# Side-chain preferences of a nanobody against an OsmC/Ohr family protein

The target was an OsmC/Ohr family protein from Gemmatimonadota: MKITLLGDDAVRLEAAPGPLTVEAERADQPYSPFHMLGSSLALCEYSVLASWAAHAKLPTDDLAVEVRWTVDDKAHQVSAIALTLHWPSLPEARREAAKRATAICPIHRTLSHPPPIAVEVRQ

The starting binder was a nanobody (VHH) of 117 residues: QWQLVESGGGLVQAGGSLRLSCTASGFTVGTADMGWYRQTAGNEREWVAFIFFFGFILYADSVKGRFTISRDNAKNTVYLQMNSLKPEDTAVYYCAALLLVEKRTSWGQGTPVTVSS

In silico complex, binder last:
Amino acid sequence: MKITLLGDDAVRLEAAPGPLTVEAERADQPYSPFHMLGSSLALCEYSVLASWAAHAKLPTDDLAVEVRWTVDDKAHQVSAIALTLHWPSLPEARREAAKRATAICPIHRTLSHPPPIAVEVRQ
Amino acid sequence: QWQLVESGGGLVQAGGSLRLSCTASGFTVGTADMGWYRQTAGNEREWVAFIFFFGFILYADSVKGRFTISRDNAKNTVYLQMNSLKPEDTAVYYCAALLLVEKRTSWGQGTPVTVSS
Repeated sequence: MKITLLGDDAVRLEAAPGPLTVEAERADQPYSPFHMLGSSLALCEYSVLASWAAHAKLPTDDLAVEVRWTVDDKAHQVSAIALTLHWPSLPEARREAAKRATAICPIHRTLSHPPPIAVEVRQ
Repeated sequence: QWQLVESGGGLVQAGGSLRLSCTASGFTVGTADMGWYRQTAGNEREWVAFIFFFGFILYADSVKGRFTISRDNAKNTVYLQMNSLKPEDTAVYYCAALLLVEKRTSWGQGTPVTVSS
């Protein structure tokens, strides 16, 4: 798998031979916590879509998953996430089913229904 | 070469239990999406249970609450625990691995399960 950092506010994930790699378009691009959040969603969505496609007997050779987010500076949080499926071989009749399959991803579900976060300090 | 070998099938009375095993060679089960499918004569294979490499599990509606998929990375094996078996569960059961990098599905040979009424 290959993850490409697309500037400050997006990632793209696609299949590639060998181990998981993370690459940036710019040499000075940091791998930020937001890129890590986006990468987690992208990998989960890719795995779910690949499983769904295998059941539907659809090829995934040309599948790439792009995650783009908007940061609300005043609220200090991600305020929107856009998921784009780059899938030229996907038949038109399957587009809505592919979109529904993205909701199976447990990272997607977690972001839509955030859990409580407990904090403990130990010394 | 990637191989999957199923075992544990057989004849059982309705209401009984079986545990199927699927041992992989050539790859690590913890790095693949793994599943069980079944096929009756004259029909296409249907998925039964699936475990993603990150541990998320899905079941077909027809087996929810009766079947449990699990993974033992130390033995490189995936299991299907089948409880409260019904005659309609009679099928050949196949283990499958979705190898995302290779963009292919690897299949086992199948293990037959017969549930008598």

The site centred on a target helix running through Leu43, Ser47, Ser51 and His55. It also took in a second helical patch at Ile104 and Pro106, and loop residues including Pro17, Lys57 and Asp61. The nanobody met this surface mainly with its second and third binding loops, CDR2 and CDR3. From its framework, Tyr37 and Trp47 lay against target His55, and Glu44 formed a salt bridge with target Lys57.

Residues are numbered sequentially along each chain, without an antibody numbering scheme, and every substitution was in the binder. All structures and binding effects were model predictions, and experiments might show otherwise.

## The binding loops along the helical face

The starting sequence served as the initial working design. The first substitution was aspartate 33 to phenylalanine, in CDR1, where the aspartate only grazed target Ser47. The design came out behind in the prediction. It could not be placed reliably on the target, so the cause was uncertain, although the ring may have been too large for the space beside the helix.

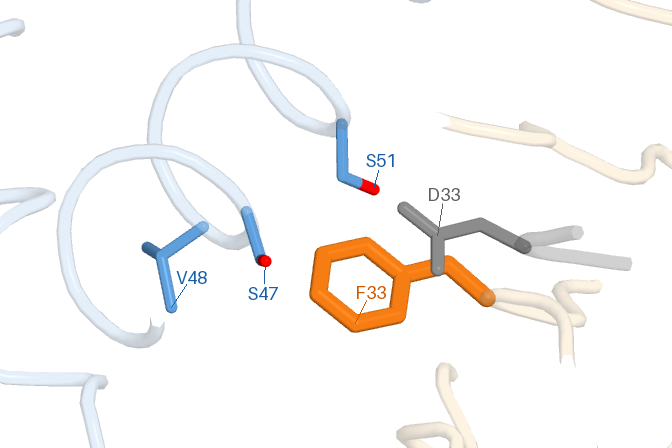
Aspartate 33 to phenylalanine, with the old side chain in gray, the new one in orange, and target Ser47, Val48 and Ser51 in blue. The close-ups each come from a single predicted structure, whose polar contacts are dashed; some don't hold up in repeat predictions, and the text doesn't count them.

In CDR2, phenylalanine 56 to tyrosine added a hydroxyl to a ring that rested on target Ile104 and Pro106. Predicted affinity decreased, and the new contacts were uncertain. Neither of those target side chains can form a hydrogen bond, so the hydroxyl may have given up water without finding a partner.

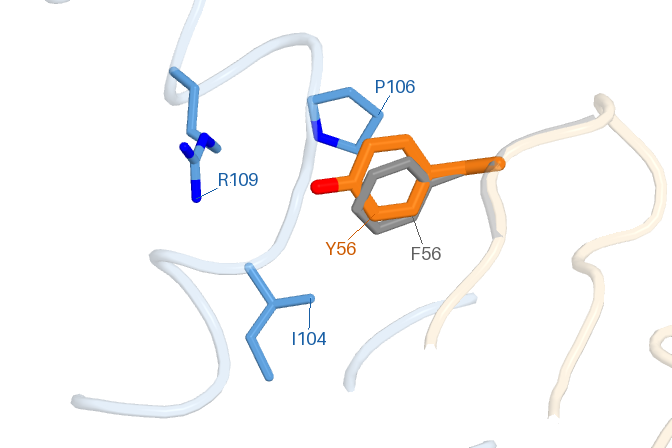
Phenylalanine 56 to tyrosine, overlaid on the earlier design's pose, near target Ile104, Pro106 and Arg109.

The next design combined phenylalanine 53 to leucine with leucine 98 to proline. Phe53, in CDR2, had covered target Leu43, while Leu98, in CDR3, lay across target Ala50, Ser51 and Ala54. The pair scored far below the working design and gave no dependable complex. Proline could have distorted the CDR3 backbone, and leucine offered less surface than the ring, but the two effects could not be separated.

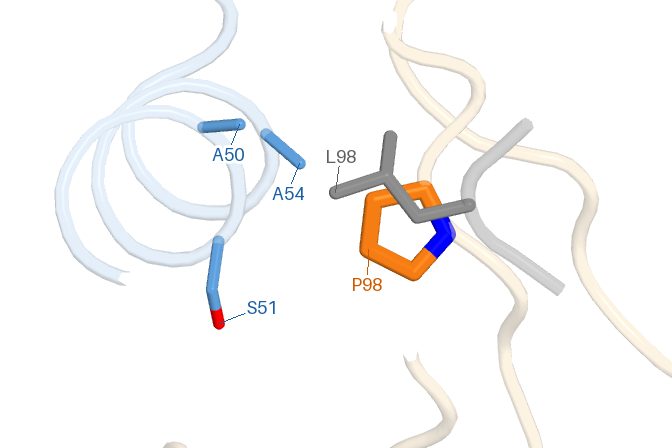
Leucine 98 to proline, beside target Ala50, Ser51 and Ala54.

The same contacts, with target Leu43 and the patch around target Ala54, were altered by phenylalanine 53 to asparagine and leucine 98 to tyrosine. Predicted affinity decreased sharply, and the binding geometry was unresolved. A polar amide is a poor match for leucine, and tyrosine may have crowded the helix; either could have accounted for the loss.

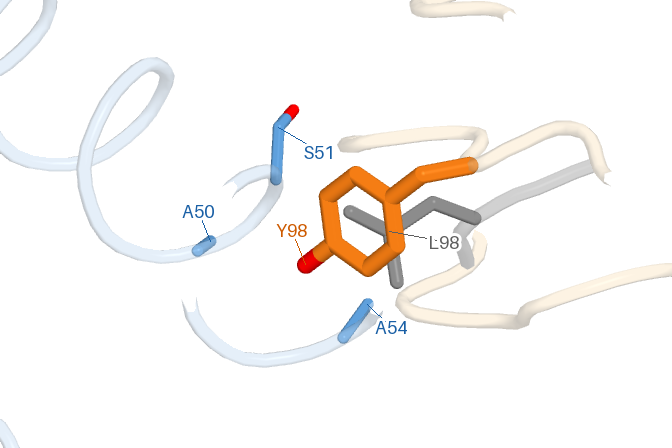
Leucine 98 to tyrosine, beside target Ala50, Ser51 and Ala54.

## CDR3 and the target's amino-terminal region

Leucine 100 to isoleucine changed a CDR3 residue that lightly brushed target Ala15, Ser47 and Ala50. This design scored below the working design. No reliable arrangement emerged, and the faint original contacts did not explain the result. Branching closer to the backbone may have affected the shape of the loop.

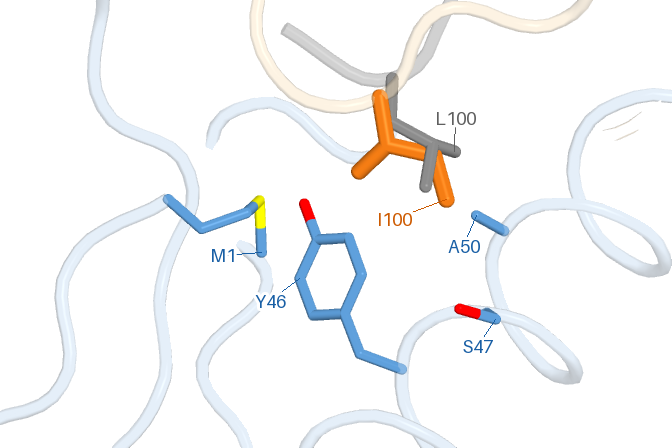
Leucine 100 to isoleucine, among target Met1, Tyr46, Ser47 and Ala50.

At the neighbouring position, valine 101 to alanine trimmed a side chain that pressed against target Pro17. The design came out far ahead in the prediction and became the working design. Ala101 made only glancing contact with target Met1 and the stretch from Ala15 to Gly18, and binder Phe56 lost its packing with target Ile104. Added contact therefore did not explain the gain. More plausibly, valine had been too bulky beside this target loop, and a single methyl group let the nanobody settle more easily.

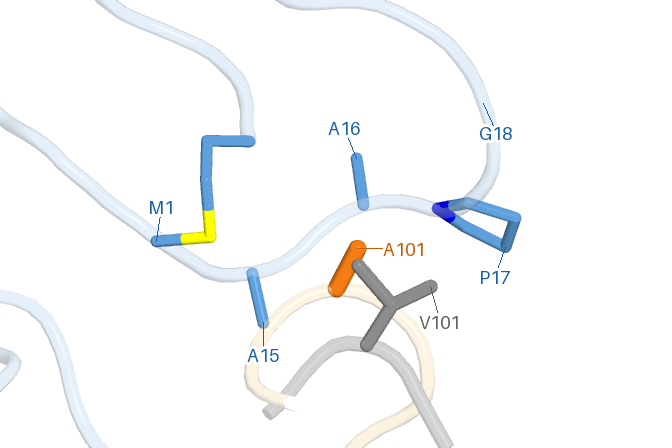
Valine 101 to alanine, facing target Met1, Ala15, Ala16, Pro17 and Gly18.

## Around target Ser47, Ile104 and Pro106

With Ala101 in place, phenylalanine 54 to tyrosine was paired with phenylalanine 56 to valine. Both CDR2 rings had touched target Pro106, and Phe54 also reached target Cys44. A large decrease in predicted affinity followed, with no trustworthy placement of the binder. One substitution added polarity and the other removed nonpolar surface, so either might have weakened the fit to this hydrophobic patch.

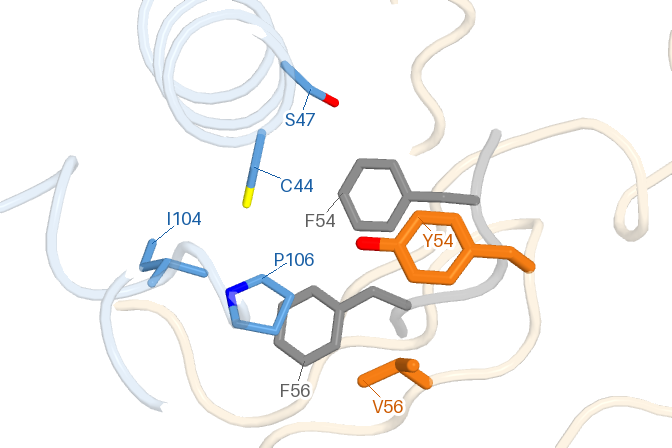
Phenylalanine 54 to tyrosine and phenylalanine 56 to valine, with target Cys44, Ser47, Ile104 and Pro106.

Another design joined aspartate 33 to isoleucine with leucine 58 to asparagine. Asp33 had skimmed target Ser47, and the binder's Leu58, in CDR2, had leaned on target Ile104. Predicted affinity increased, and both substitutions were carried forward. Ile33 now sat against target Ser47, whereas Asn58 scarcely reached target Ile104. Binder Phe54 and Phe56 regained their contacts with target Ser47 and Ile104, respectively, while Leu98 lost target Ala50. Isoleucine may have filled a gap without the charge of aspartate or the bulk of phenylalanine, but neither substitution was tested alone.

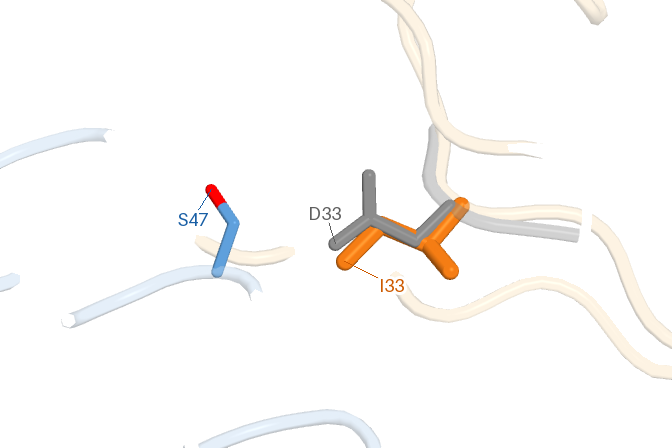
Aspartate 33 to isoleucine, next to target Ser47.

## Position 101 and the wider interface

Leucine 100 to phenylalanine was then combined with alanine 101 to valine. By this stage Leu100 rested on target Tyr46 and Ser47, while Ala101 just reached the target loop around Pro17. The design fell far behind in the prediction, and its contacts could not be assigned. The result agreed with the earlier preference for alanine over valine, leaving the effect of the added ring unknown.

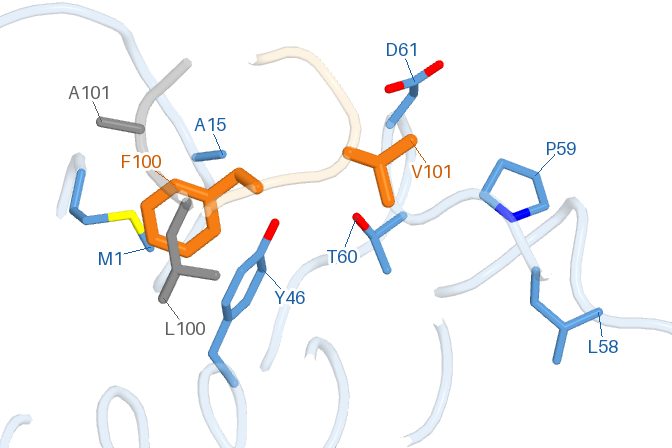
Leucine 100 to phenylalanine and alanine 101 to valine, overlaid on the earlier design's pose, with target residues including Met1, Ala15, Tyr46 and Asp61.

Alanine 101 to valine, beside target Pro17, also appeared with lysine 103 to asparagine. Lys103, in CDR3, had lain against target Ala15 and Asp61 and made a hydrogen bond to the backbone of the latter. This design scored far below the working design, without a credible bound structure. The shorter asparagine might not have reached that backbone, although valine alone could have caused the decline.

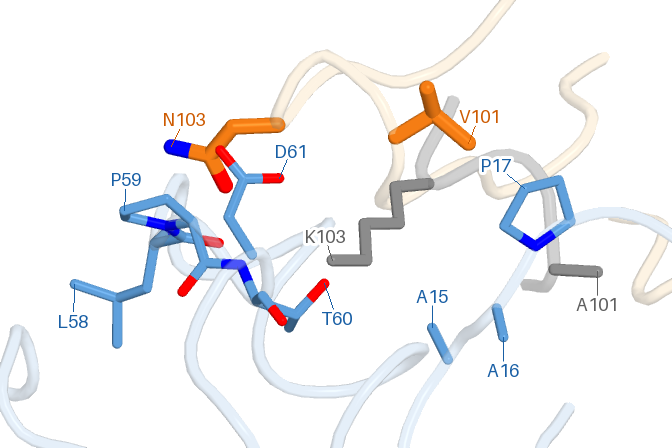
Alanine 101 to valine and lysine 103 to asparagine, overlaid on the earlier design's pose, near target Ala15 to Pro17 and Leu58 to Asp61.

Phenylalanine 52 to threonine came together with alanine 101 to leucine. Phe52, in CDR2, had spanned target Ser47, Val48 and Ser51, and Ala101 bordered target Pro17. Predicted affinity decreased greatly, and the model did not settle on a binding mode. Lost coverage of the helix and crowding at the target loop were both plausible causes.

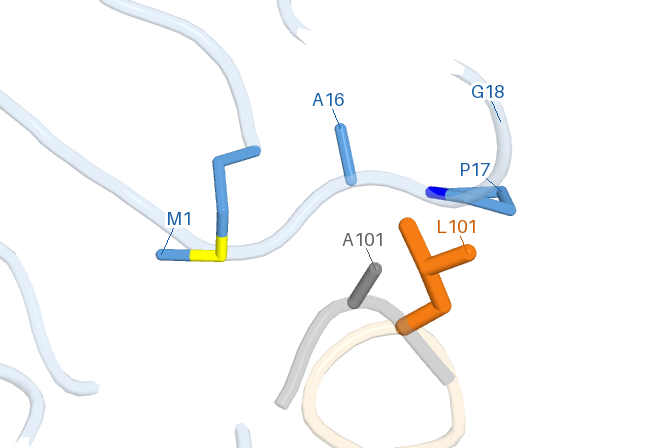
Alanine 101 to leucine, overlaid on the earlier design's pose, with target Met1, Ala16, Pro17 and Gly18.

## The central helix and the CDR2 rings

Leucine 98 to isoleucine reshaped a side chain that now contacted target Ser51 and Ala54. The design came out about level in the prediction and was not retained. Ile98 kept both contacts and added target Ala50, while binder Phe54 lost its packing with target Cys44. This small, largely nonpolar patch apparently accommodated either isomer.

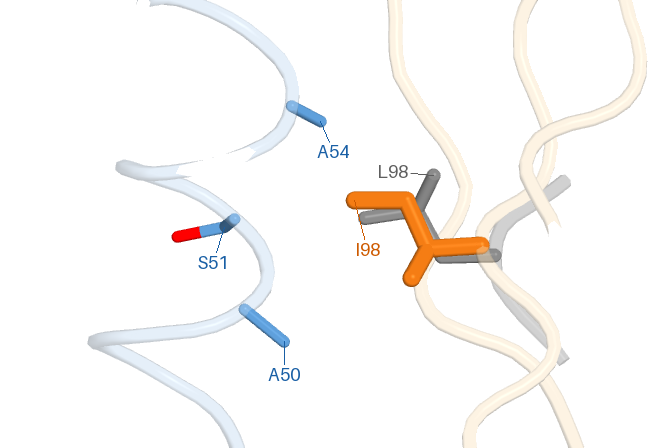
Leucine 98 to isoleucine, against target Ala50, Ser51 and Ala54.

Phenylalanine 54 to methionine and phenylalanine 56 to isoleucine replaced two rings with other hydrophobic side chains. Phe54 had covered target Cys44, Ser47 and Pro106, and Phe56 had covered target Ile104 and Pro106. The combination came out far behind in the prediction. Although the new contacts were indeterminate, the result suggested that hydrophobicity was not enough, and that at least one position needed the breadth or rigidity of a ring.

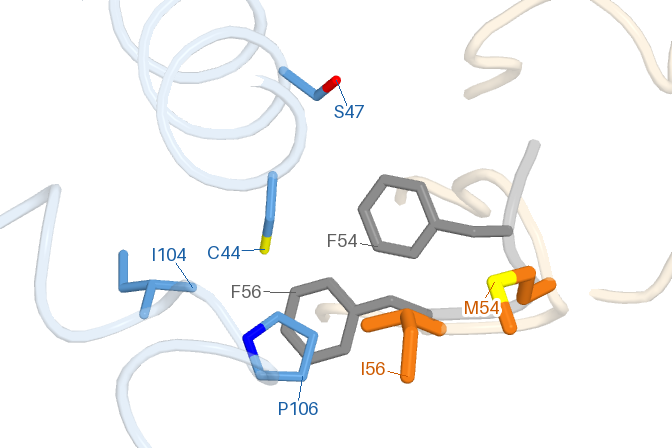
Phenylalanine 54 to methionine and phenylalanine 56 to isoleucine, overlaid on the earlier design's pose, with target Cys44, Ser47, Ile104 and Pro106.

A single substitution, phenylalanine 52 to arginine, introduced a long, charged side chain where the ring had met target Ser47, Val48 and Ser51. It scored far below the working design and yielded no reliable complex. None of those target residues could offset a positive charge, so burying arginine there was probably costly.

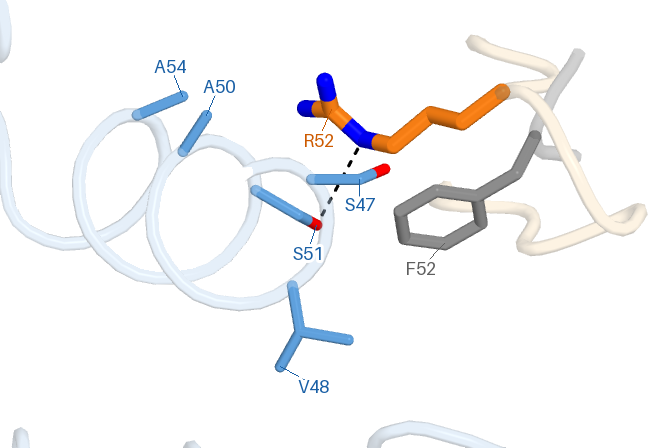
Phenylalanine 52 to arginine, with target Ser47, Val48, Ala50, Ser51 and Ala54.

Phenylalanine 52 to valine offered the same stretch of helix a small nonpolar side chain. Predicted affinity again decreased steeply, with the binder's position left in doubt. Valine was probably too short to bridge the turn from target Ser47 to Ser51. Together with the arginine and threonine designs, this pointed to a need for a side chain both large and nonpolar.

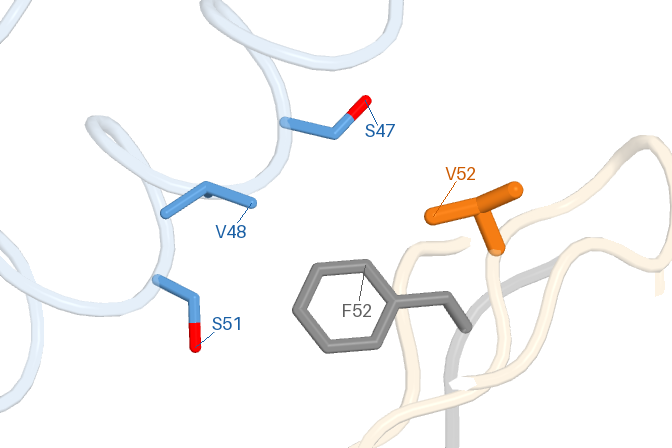
Phenylalanine 52 to valine, opposite target Ser47, Val48 and Ser51.

## Opposite target Ser51

Phenylalanine 50 to histidine exchanged a CDR2 ring that lay on target Ser51 for a smaller, polar one. The variant scored above the working design and replaced it. His50 preserved the packing and added a hydrogen bond to target Ser51, although binder Leu98 no longer packed against that serine. The gain probably arose because histidine could both cover the serine and give it a polar partner.

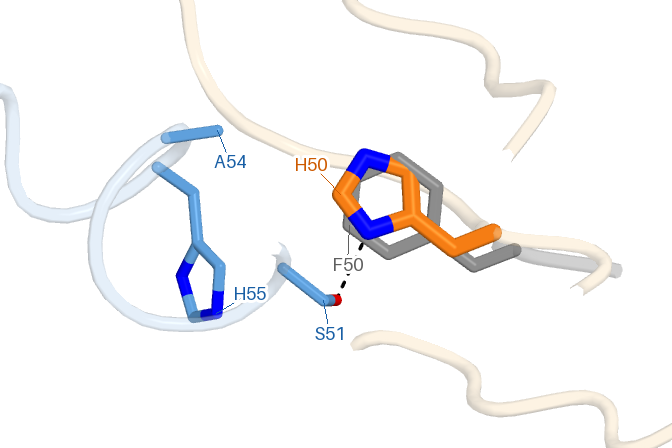
Phenylalanine 50 to histidine, with target Ser51, Ala54 and His55.

Histidine 50 to alanine reduced that partner of target Ser51 to a methyl group. The design came out behind in the prediction, so His50 stayed. Ala50 of the binder hardly reached the serine and made no hydrogen bond to it. Elsewhere, Ile33 gained target Ser51, Leu98 traded target Ala54 for target Ala50, and Glu44 lost its packing with target Lys57. These shifts apparently did not compensate for the missing polar ring.

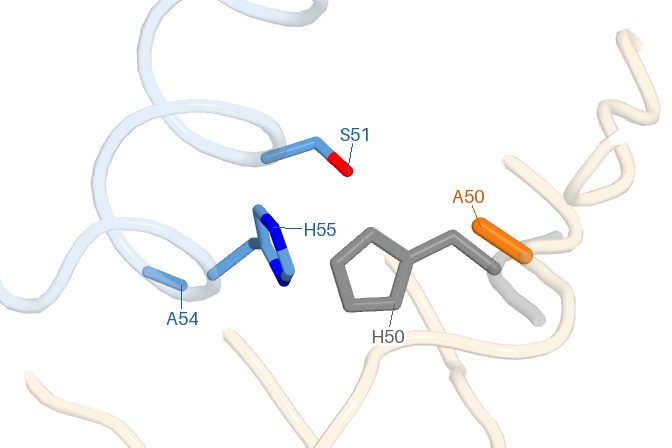
Histidine 50 to alanine, with target Ser51, Ala54 and His55.

## The interface as a whole

The best design of the series carried Ile33, His50, Asn58 and Ala101. It came out far ahead of the starting nanobody in the prediction, and its interface was modelled with confidence.

Its sequence was: QWQLVESGGGLVQAGGSLRLSCTASGFTVGTAIMGWYRQTAGNEREWVAHIFFFGFINYADSVKGRFTISRDNAKNTVYLQMNSLKPEDTAVYYCAALLLAEKRTSWGQGTPVTVSS

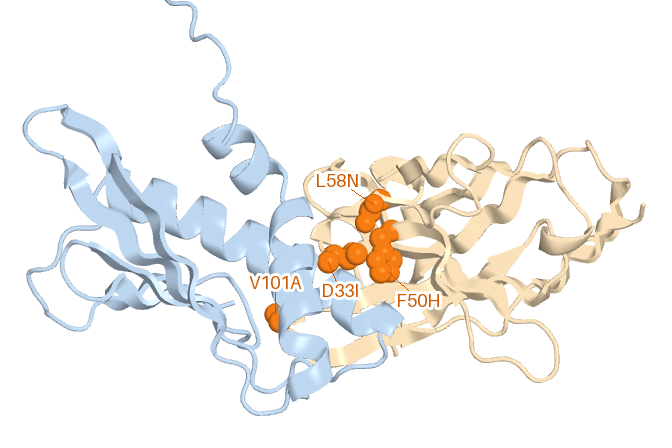
The final complex, with the target in pale blue, the binder in pale orange, and side chains that differ from the start as orange spheres.

The predictions favoured an aromatic CDR2 across the target's helices: Phe52 over target Ser47, Val48 and Ser51, Phe53 on target Leu43, and Phe54 and Phe56 around target Cys44, Ile104 and Pro106. The evidence was clearest at positions 52 and 56, since 53 and 54 changed only in pairs. Beside these rings, a hydrogen-bonding histidine was preferred at position 50, and isoleucine at 33 was favoured in combination with asparagine at 58.

In CDR3, the predictions favoured leucine or isoleucine at 98, leucine at 100 against target Tyr46 and Ser47, and especially a small alanine at 101. The best design also kept Lys103 on target Asp61, Tyr37 and Trp47 on target His55, and Glu44 on target Lys57, though their separate contributions were untested. The choices to avoid, on the computed evidence, were a small or charged residue at 52, tyrosine at 56, the joint loss of the rings at 54 and 56, phenylalanine at 33, alanine at 50, and added bulk at 101 beside target Pro17.